# Side-chain replacements in a nanobody modelled against a Bacillaceae cupin

The target is a cupin from Bacillaceae, possibly one domain of the protein: MEKRSIKEAMEFNEDRFSKVDVFKTKNGTLFMLNFLPNQQMPAHNHPGYELYLHVTKGSGTFTIDGNDAEVEKNDVVHVAGDEQLSFRNTGENPVSIYVTMSRVKE

The starting binder is a 116-residue nanobody (VHH): EVQLQASGGGLVQAGGSLRLSCAASRSLLSFVVAGWYRQAPGKQRELVASITRDGKADYPDSVKGRFAISRDNAENTVYLQMNSLKPEDTAVYYCNTMDPSFDEFWGQGTQVTVSS

Co-folded model of the target and the binder:
């Protein structure tokens, strides 16, 4: 049994959003993405995986295949591997997103 | 062990053009997105172009219509064509790539200076 706290994965970098691993296995990965104001990740997809994006801090808008989804703390968004996902922190406060990324089809 | 080598910067007059290159030590097909960022002194690094594995490009309004990103999978190289350059485009330009696991790889910067 291993226990880890996602509060300790809230690490922010001035130059770029951060990715902080929580658990990493061959079938899936759990990590935190942390965005200071104006930080972003461009649109991309994740073939062969699915994602659950859990907003643990702050609020913002995901864009998924060109469709906006406004989210706040405690919201969870499912993203299929073939969907294009992007995010930009357009607010004035930090945003943390806990990501569960799992392999689809065994 | 992914290495990205950015080149093509220099001094150019306003209205001029430059083409930046970013050579990857690994197949570009191993990444889900590649991009160009820039950072002027005292400012945050900002995205100026991105291109997906499928070739879909995206740009912020500040450079849309003036900058064009492209990729050459045979040469493992990503390009940024910068036209109609303005003094405000002066910055160090960085290329990066991201793999399917959200791991990013960065090149060293190349300086672009646009004189009025």
């Amino acid at each position: 049994m291993e226990k880890r706290s996602i509060k300790e994965a809230m690490e922010f970098n001035e130059d770029r959003f951060s990715k902080v691993d929580v658990f990493k296995t061959k079938n899936g990965t759990l990590f935190m993405l942390n965005f200071l104001p104006n930080q972003q990740m461009p649109a991309h997809n994740h073939p062969g995986y699915e994602l659950y994006l859990h907003v643990t801090k702050g609020s913002g808008t995901f864009t998924i295949d060109g469709n906006d989804a406004e989210v706040e703390k405690n919201d969870v968004v499912h993203v299929a591997g073939d969907e294009q996902l992007s995010f930009r922190n357009t607010g004035e406060n930090p945003v943390s997103i806990y990501v569960t990324m799992s392999r689809v089809k065994e | 062990e992914v290495q990205l080598q950015a080149s093509g910067g220099g001094l150019v007059q306003a209205g001029g053009s430059l083409r930046l290159s970013c050579a990857a030590s690994r197949s570009l097909l191993s990444f889900v997105v590649a991009g160009w960022y820039r950072q002027a002194p005292g400012k945050q690094r900002e995205l100026v172009a991105s291109i997906t594995r499928d070739g879909k490009a995206d740009y912020p309004d500040s450079v849309k219509g003036r900058f064009a990103i492209s990729r050459d999978n045979a040469e493992n190289t990503v390009y940024l064509q910068m036209n109609s350059l303005k003094p405000e485009d002066t910055a160090v330009y960085y290329c990066n790539t991201m793999d399917p696991s959200f791991d990013e790889f960065w090149g060293q910067g190349t300086q672009v200076t646009v004189s009025s």

Numbering runs sequentially along each chain, not by an antibody scheme. All structures and outcomes below are model predictions, and none comes from experiment.

The site combines strand and loop residues. The binder's CDR3 places F102 among target K19, F31, L33, M41, H44, H46, L51 and M101, while its D103 forms salt bridges with target K19 and K24, and its E104 with target R16. Binder V32 and V33 in CDR1 and S50 in CDR2 rest against the target loop bearing P42 and H44, and the framework reaches target R16 and Q40. Each round makes replacements in the binder and is compared with the baseline, the best design so far.

## 1. V32→N/M98→V

The V32→N/M98→V pair is predicted to compromise affinity severely, and is discarded. Both original side chains pack against target H44, whereas the variant cannot be placed with confidence. Making one polar and shortening the other may strip nonpolar cover from that histidine, but their effects cannot be separated.

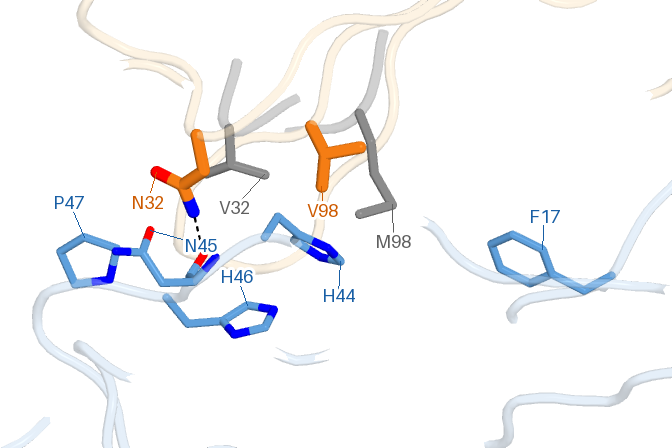
V32→N/M98→V near target F17 and H44–P47, with old side chains gray, new ones orange and target residues blue. Here and below, any dashes link polar atoms that lie close in one sampled model; some don't hold up in repeat predictions, and the text doesn't count them.

## 2. S50→H

Should S50→H be made, recognition of the target is expected to deteriorate, so serine stays. Either residue touches target P42, but with histidine, binder V33 loses target H44 and binder F102 loses target M101. The larger ring may displace its neighbours.

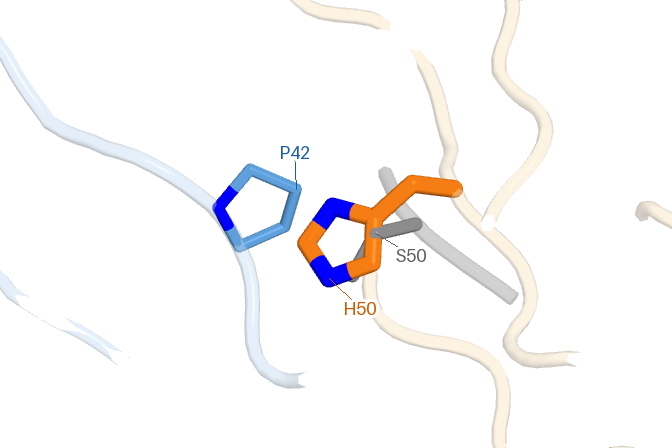
S50→H beside target P42.

## 3. F102→L

In the model, F102→L appears to compromise binding and is not kept. Leucine retains target K19, F31, H44 and H46 but no longer reaches L33, M41, L51 or M101, and binder V33 and S50 leave target P42. It probably fills the pocket less well than a flat ring and offers no polar interaction in return.

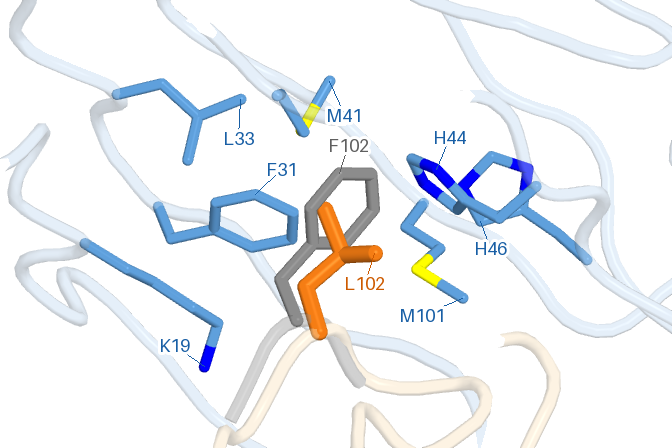
F102→L among target K19, F31, L33, M41, H44, H46 and M101.

## 4. V32→Y

Here V32→Y sharply lowers predicted binding, and the baseline stands. Valine lies against target H44, while the tyrosine variant has no reliable pose. A plausible inference is that CDR1 sits too close to the target loop here to admit a large ring.

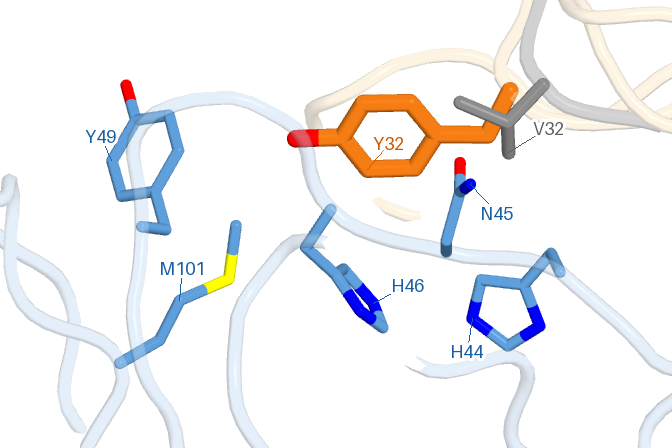
V32→Y near target H44, N45, H46, Y49 and M101.

## 5. R53→G

With R53→G, the modelled association seems to hold. Neither residue at this CDR2 position touches the target consistently, which would explain why a whole charged side chain is dispensable. Binder F102 loses target M101 at no evident cost. With nothing gained, arginine remains.

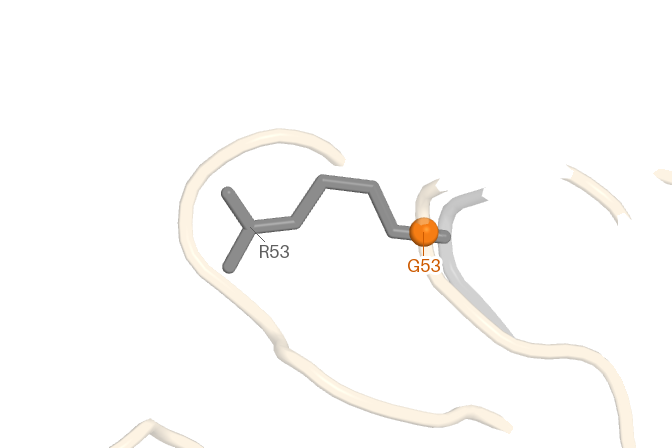
R53→G, with no target residue close enough to be drawn.

## 6. V33→Y

Engineered into the baseline, V33→Y is predicted to loosen binding and is dropped. Tyrosine packs against target P42 and H44, just as valine does, so the contacts do not explain the decline. The added bulk finds no new partner.

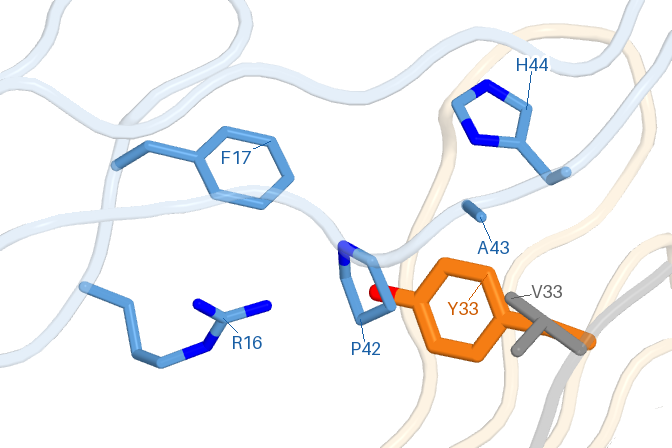
V33→Y near target R16, F17, P42, A43 and H44.

## 7. V33→D

The V33→D replacement greatly compromises computed affinity and is rejected. The model finds no convincing arrangement for the complex. Aspartate would put a charge where valine covers target P42 and H44, probably shedding water without compensation. Together with round 6, this suggests a need for a compact, nonpolar side chain.

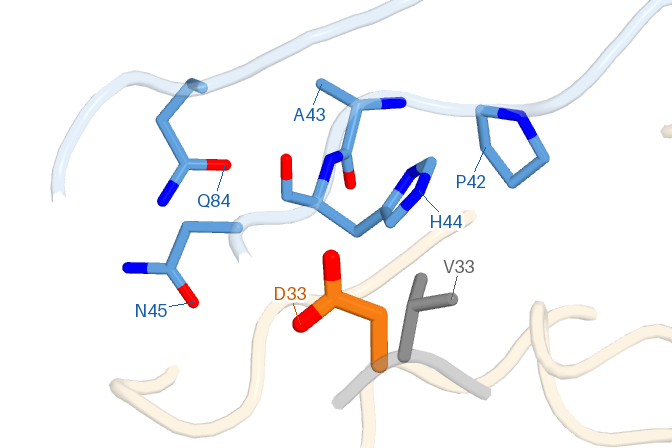
V33→D laid onto the baseline pose, near target P42–N45 and Q84.

## 8. F102→H

Should F102→H be made, recognition is expected to improve, and this design becomes the baseline. Histidine packs less widely than phenylalanine, keeping target K19, F31 and H44, but it hydrogen-bonds to target H44 and H46. Its backbone bonds to target K19, taking over from binder S101. Elsewhere, binder V32 shifts from target H44 to P47, and framework R45 gains a backbone hydrogen bond with target D15.

The pocket has both a hydrophobic wall and a pair of histidines. A small polar ring plausibly suits both, whereas leucine can only pack.

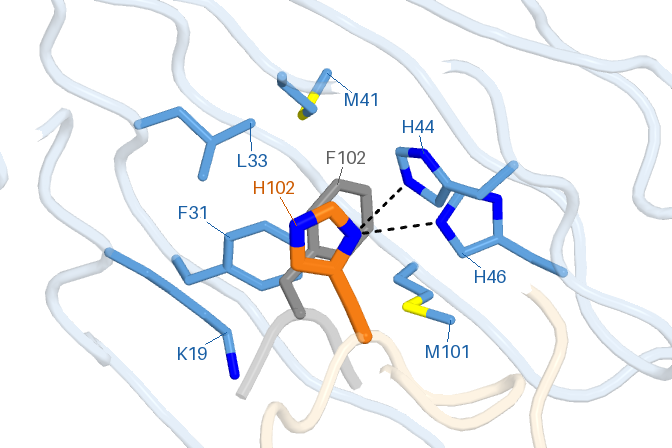
F102→H among target K19, F31, L33, M41, H44, H46 and M101.

## 9. R53→Y/H102→Y

By the prediction, R53→Y/H102→Y appears to compromise binding badly, so neither is kept. Binder Y53 rests on target P47, which arginine only grazes. Binder Y102 still hydrogen-bonds to target H44 and H46 and adds packing with L33 and M41. However, its backbone bond to target K19 is gone, as are the bonds from framework Q39 and R45 to target D15. A larger ring may shift the whole binder, though either tyrosine could be responsible.

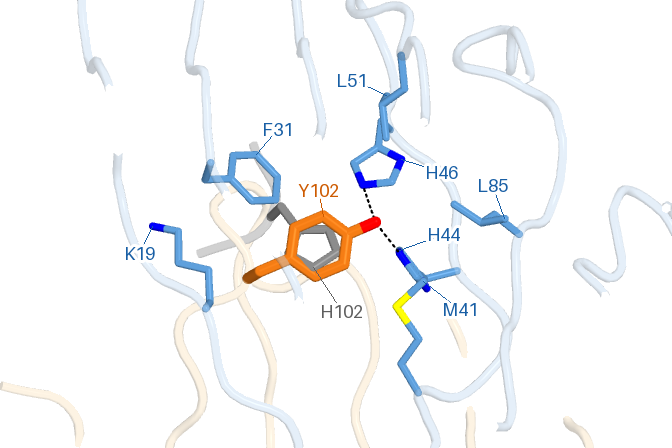
H102→Y among target K19, F31, M41, H44, H46, L51 and L85.

## 10. M98→S

Here M98→S lowers modelled binding, and methionine is retained. Methionine at this CDR3 position reaches target H44, while serine makes no lasting contact. Binder V32 regains H44, apparently without making up for the long, nonpolar side chain.

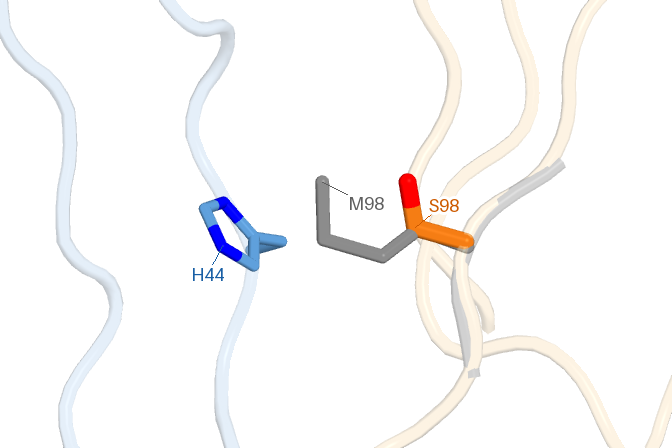
M98→S beside target H44.

## 11. S101→V/D103→E

With S101→V/D103→E, the predicted association seems to improve, and both enter the baseline. Valine keeps serine's contact with target Y49 and adds target M101, a nonpolar surface suited to its methyl groups. Glutamate preserves the salt bridges with target K19 and K24, although it comes close to the like charge of target D21. Binder V32 also regains target H44. Better hydrophobic packing is a reasonable explanation, but neither replacement is tested alone.

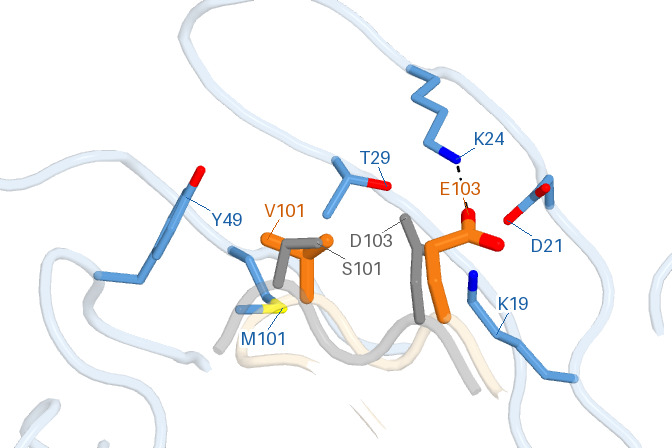
S101→V/D103→E near target K19, D21, K24, T29, Y49 and M101.

## 12. E104→Q

Introduced into the baseline, E104→Q is predicted to tighten binding and is carried forward. Glutamate's salt bridge with target R16 gives way to a hydrogen bond with the backbone of target F17 and packing on that residue. The framework contacts also rearrange: binder Q44 bonds to target N38 and the backbone of P37, while binder Y37 leaves target R16 and binder Q39 leaves target D15.

Unlike a carboxylate, an amide can donate a hydrogen bond, and it costs less to bury. These advantages may outweigh the lost ion pair.

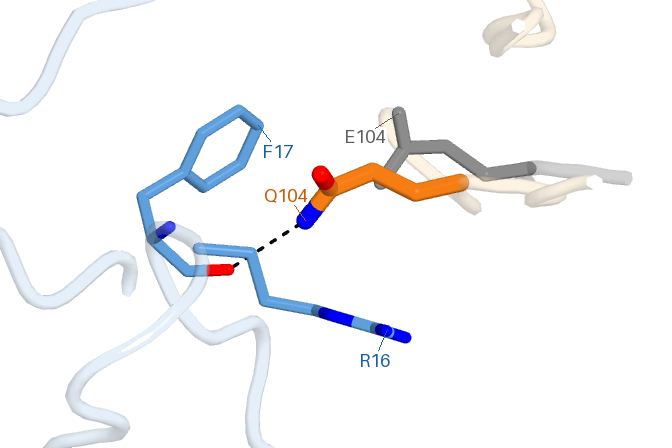
E104→Q beside target R16 and F17.

## 13. P100→V

The P100→V replacement leaves computed affinity about unchanged, and proline stays. Proline in CDR3 touches target P47 and Y49, whereas valine touches H46 and Y49. Binder V32 loses target P47 and binder V101 loses target Y49. One small nonpolar residue seems able to stand in for another here.

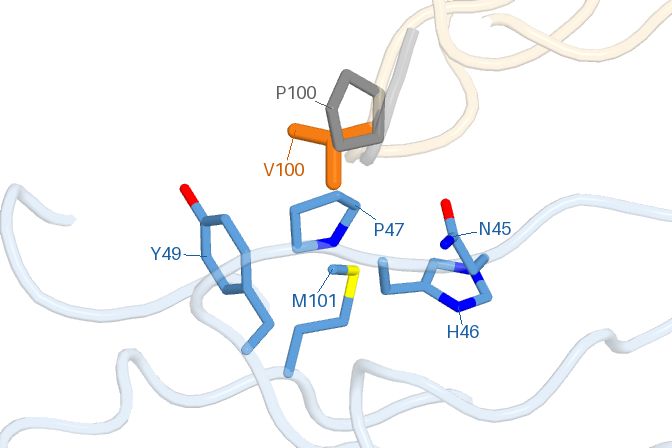
P100→V near target N45, H46, P47, Y49 and M101.

## 14. Q104→H

Should Q104→H be made, recognition is expected to deteriorate steeply, so the baseline is unchanged. Histidine still packs on target F17 but misses the hydrogen bond to its backbone. Binder M98 also loses target F17, binder H102 loses target L33, and binder Q44 loses target N38. The rigid ring probably cannot position a donor as glutamine does.

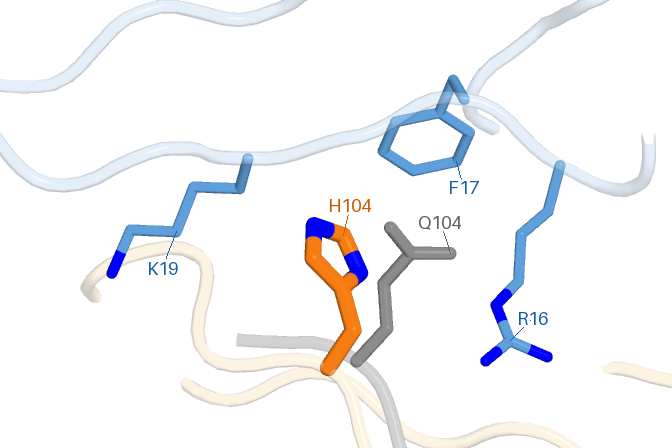
Q104→H near target R16, F17 and K19.

## 15. P100→T/Q104→F

In the model, P100→T/Q104→F appears to compromise binding heavily and is set aside. Threonine keeps target P47 and Y49 and adds H46. Phenylalanine packs on target F17 and K19 but cannot hydrogen-bond to the F17 backbone, and again binder M98 loses target F17 and binder H102 loses target L33. The resemblance to round 14 casts suspicion on position 104, without clearing threonine.

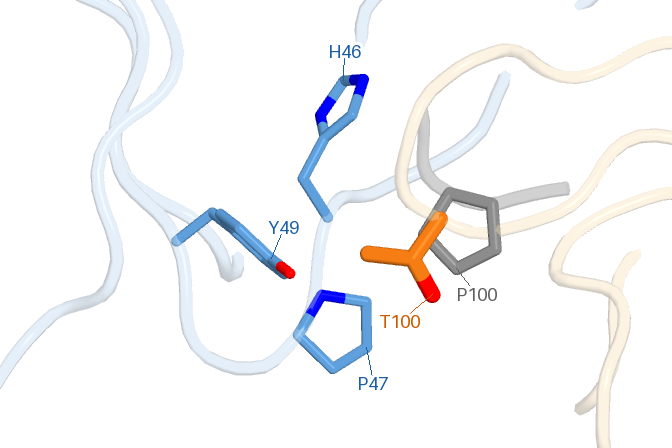
P100→T beside target H46, P47 and Y49.

## 16. V32→T

Here V32→T keeps predicted binding steady and is not adopted. Threonine retains target H44, gives up P47, and hydrogen-bonds to both the side chain and backbone of target N45. These bonds may merely repay the lost packing and the cost of removing water from the hydroxyl. Threonine shares valine's small, branched shape, which may be why it is tolerated where tyrosine is not.

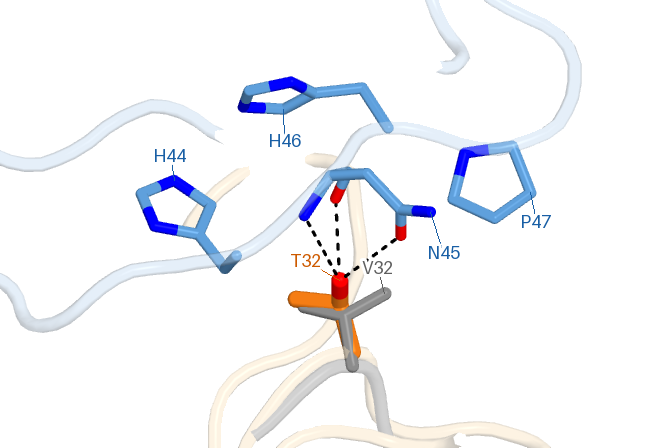
V32→T near target H44–P47.

## 17. E103→K

With E103→K, the modelled association seems to hold, and glutamate remains. Glutamate forms a salt bridge with target K19 but lies near target D21, while lysine only brushes K19. Losing an attraction and a repulsion together may roughly balance, so the salt bridge appears to offer little net benefit.

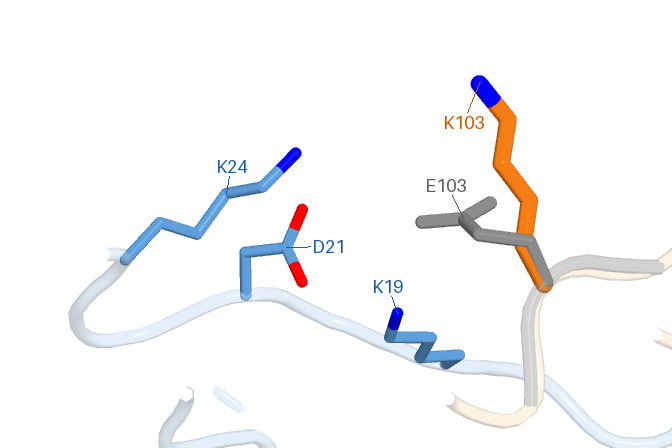
E103→K near target K19, D21 and K24.

## 18. S50→M

Built into the baseline, S50→M is predicted to loosen binding and is not retained. Methionine keeps serine's contact with target P42 and adds A43, so lost contacts do not account for the result. As with histidine, the likeliest reading is that a larger side chain crowds this loop.

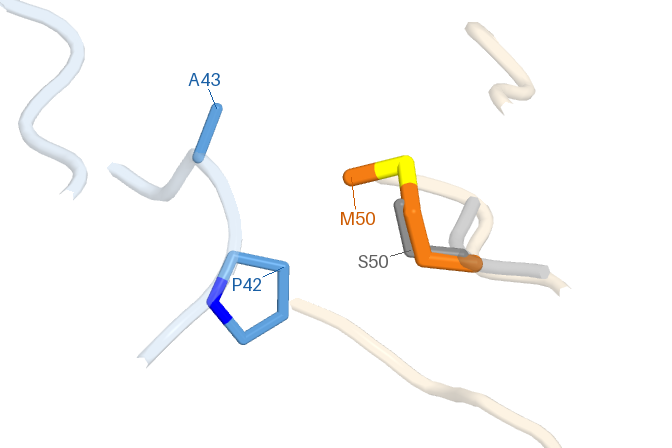
S50→M beside target P42 and A43.

## 19. Q104→S

The Q104→S replacement compromises predicted affinity, and glutamine stays. Serine loses both the packing and the backbone hydrogen bond at target F17. Binder M98 also leaves that residue, and framework Q44 and R45 lose target N38 and D15, respectively. Serine is probably too short to reach, though its penalty is milder than that of histidine.

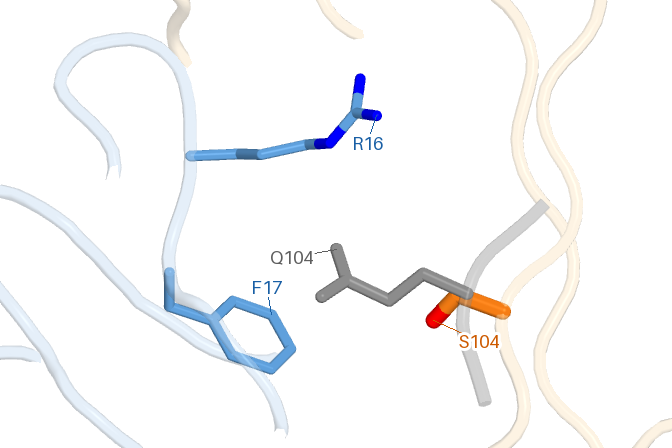
Q104→S near target R16 and F17.

## The resulting design

The best design is that of round 12, carrying S101→V/F102→H/D103→E/E104→Q: EVQLQASGGGLVQAGGSLRLSCAASRSLLSFVVAGWYRQAPGKQRELVASITRDGKADYPDSVKGRFAISRDNAENTVYLQMNSLKPEDTAVYYCNTMDPVHEQFWGQGTQVTVSS

It is predicted to bind far better than the starting nanobody, with a confidently modelled interface.

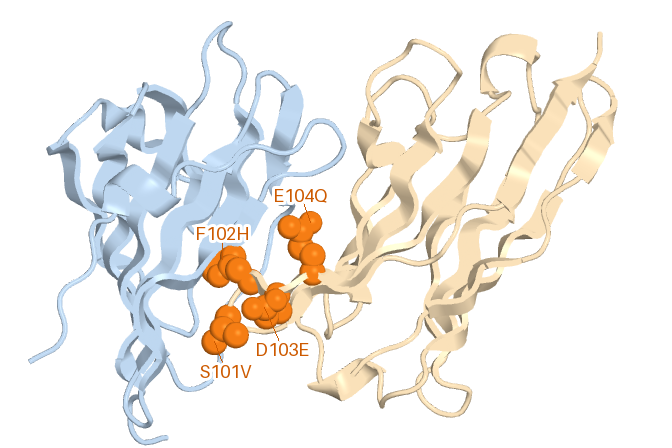
The final complex, with the target pale blue, the binder pale orange and side chains that differ from the start as orange spheres.

## What the predictions favor

CDR3 carries the core of the interface. At binder position 102, the predictions favor histidine, a compact ring that packs on target F31 and L33 while hydrogen-bonding to target H44 and H46. At 104 they favor glutamine, a neutral, flexible donor long enough to reach the backbone of target F17. Position 98 suits a long nonpolar side chain against target F17 and H44. Valine at 101 fits target T29, Y49 and M101, although its benefit is seen only alongside E103.

Against the target loop from P42 to P47, small residues are preferred: valine or threonine at binder position 32, valine at 33 and serine at 50. Binder positions 53, 100 and 103 are more permissive, accepting glycine, valine and lysine, respectively, without predicted gain.

The predictions argue against bulk at binder positions 32, 33 and 50, a negative charge at 33, leucine at 102, shortening to serine at 98 or 104, and rings at 104. Overall, they favor close fit and well-placed hydrogen bonds over additional contacts or salt bridges for their own sake.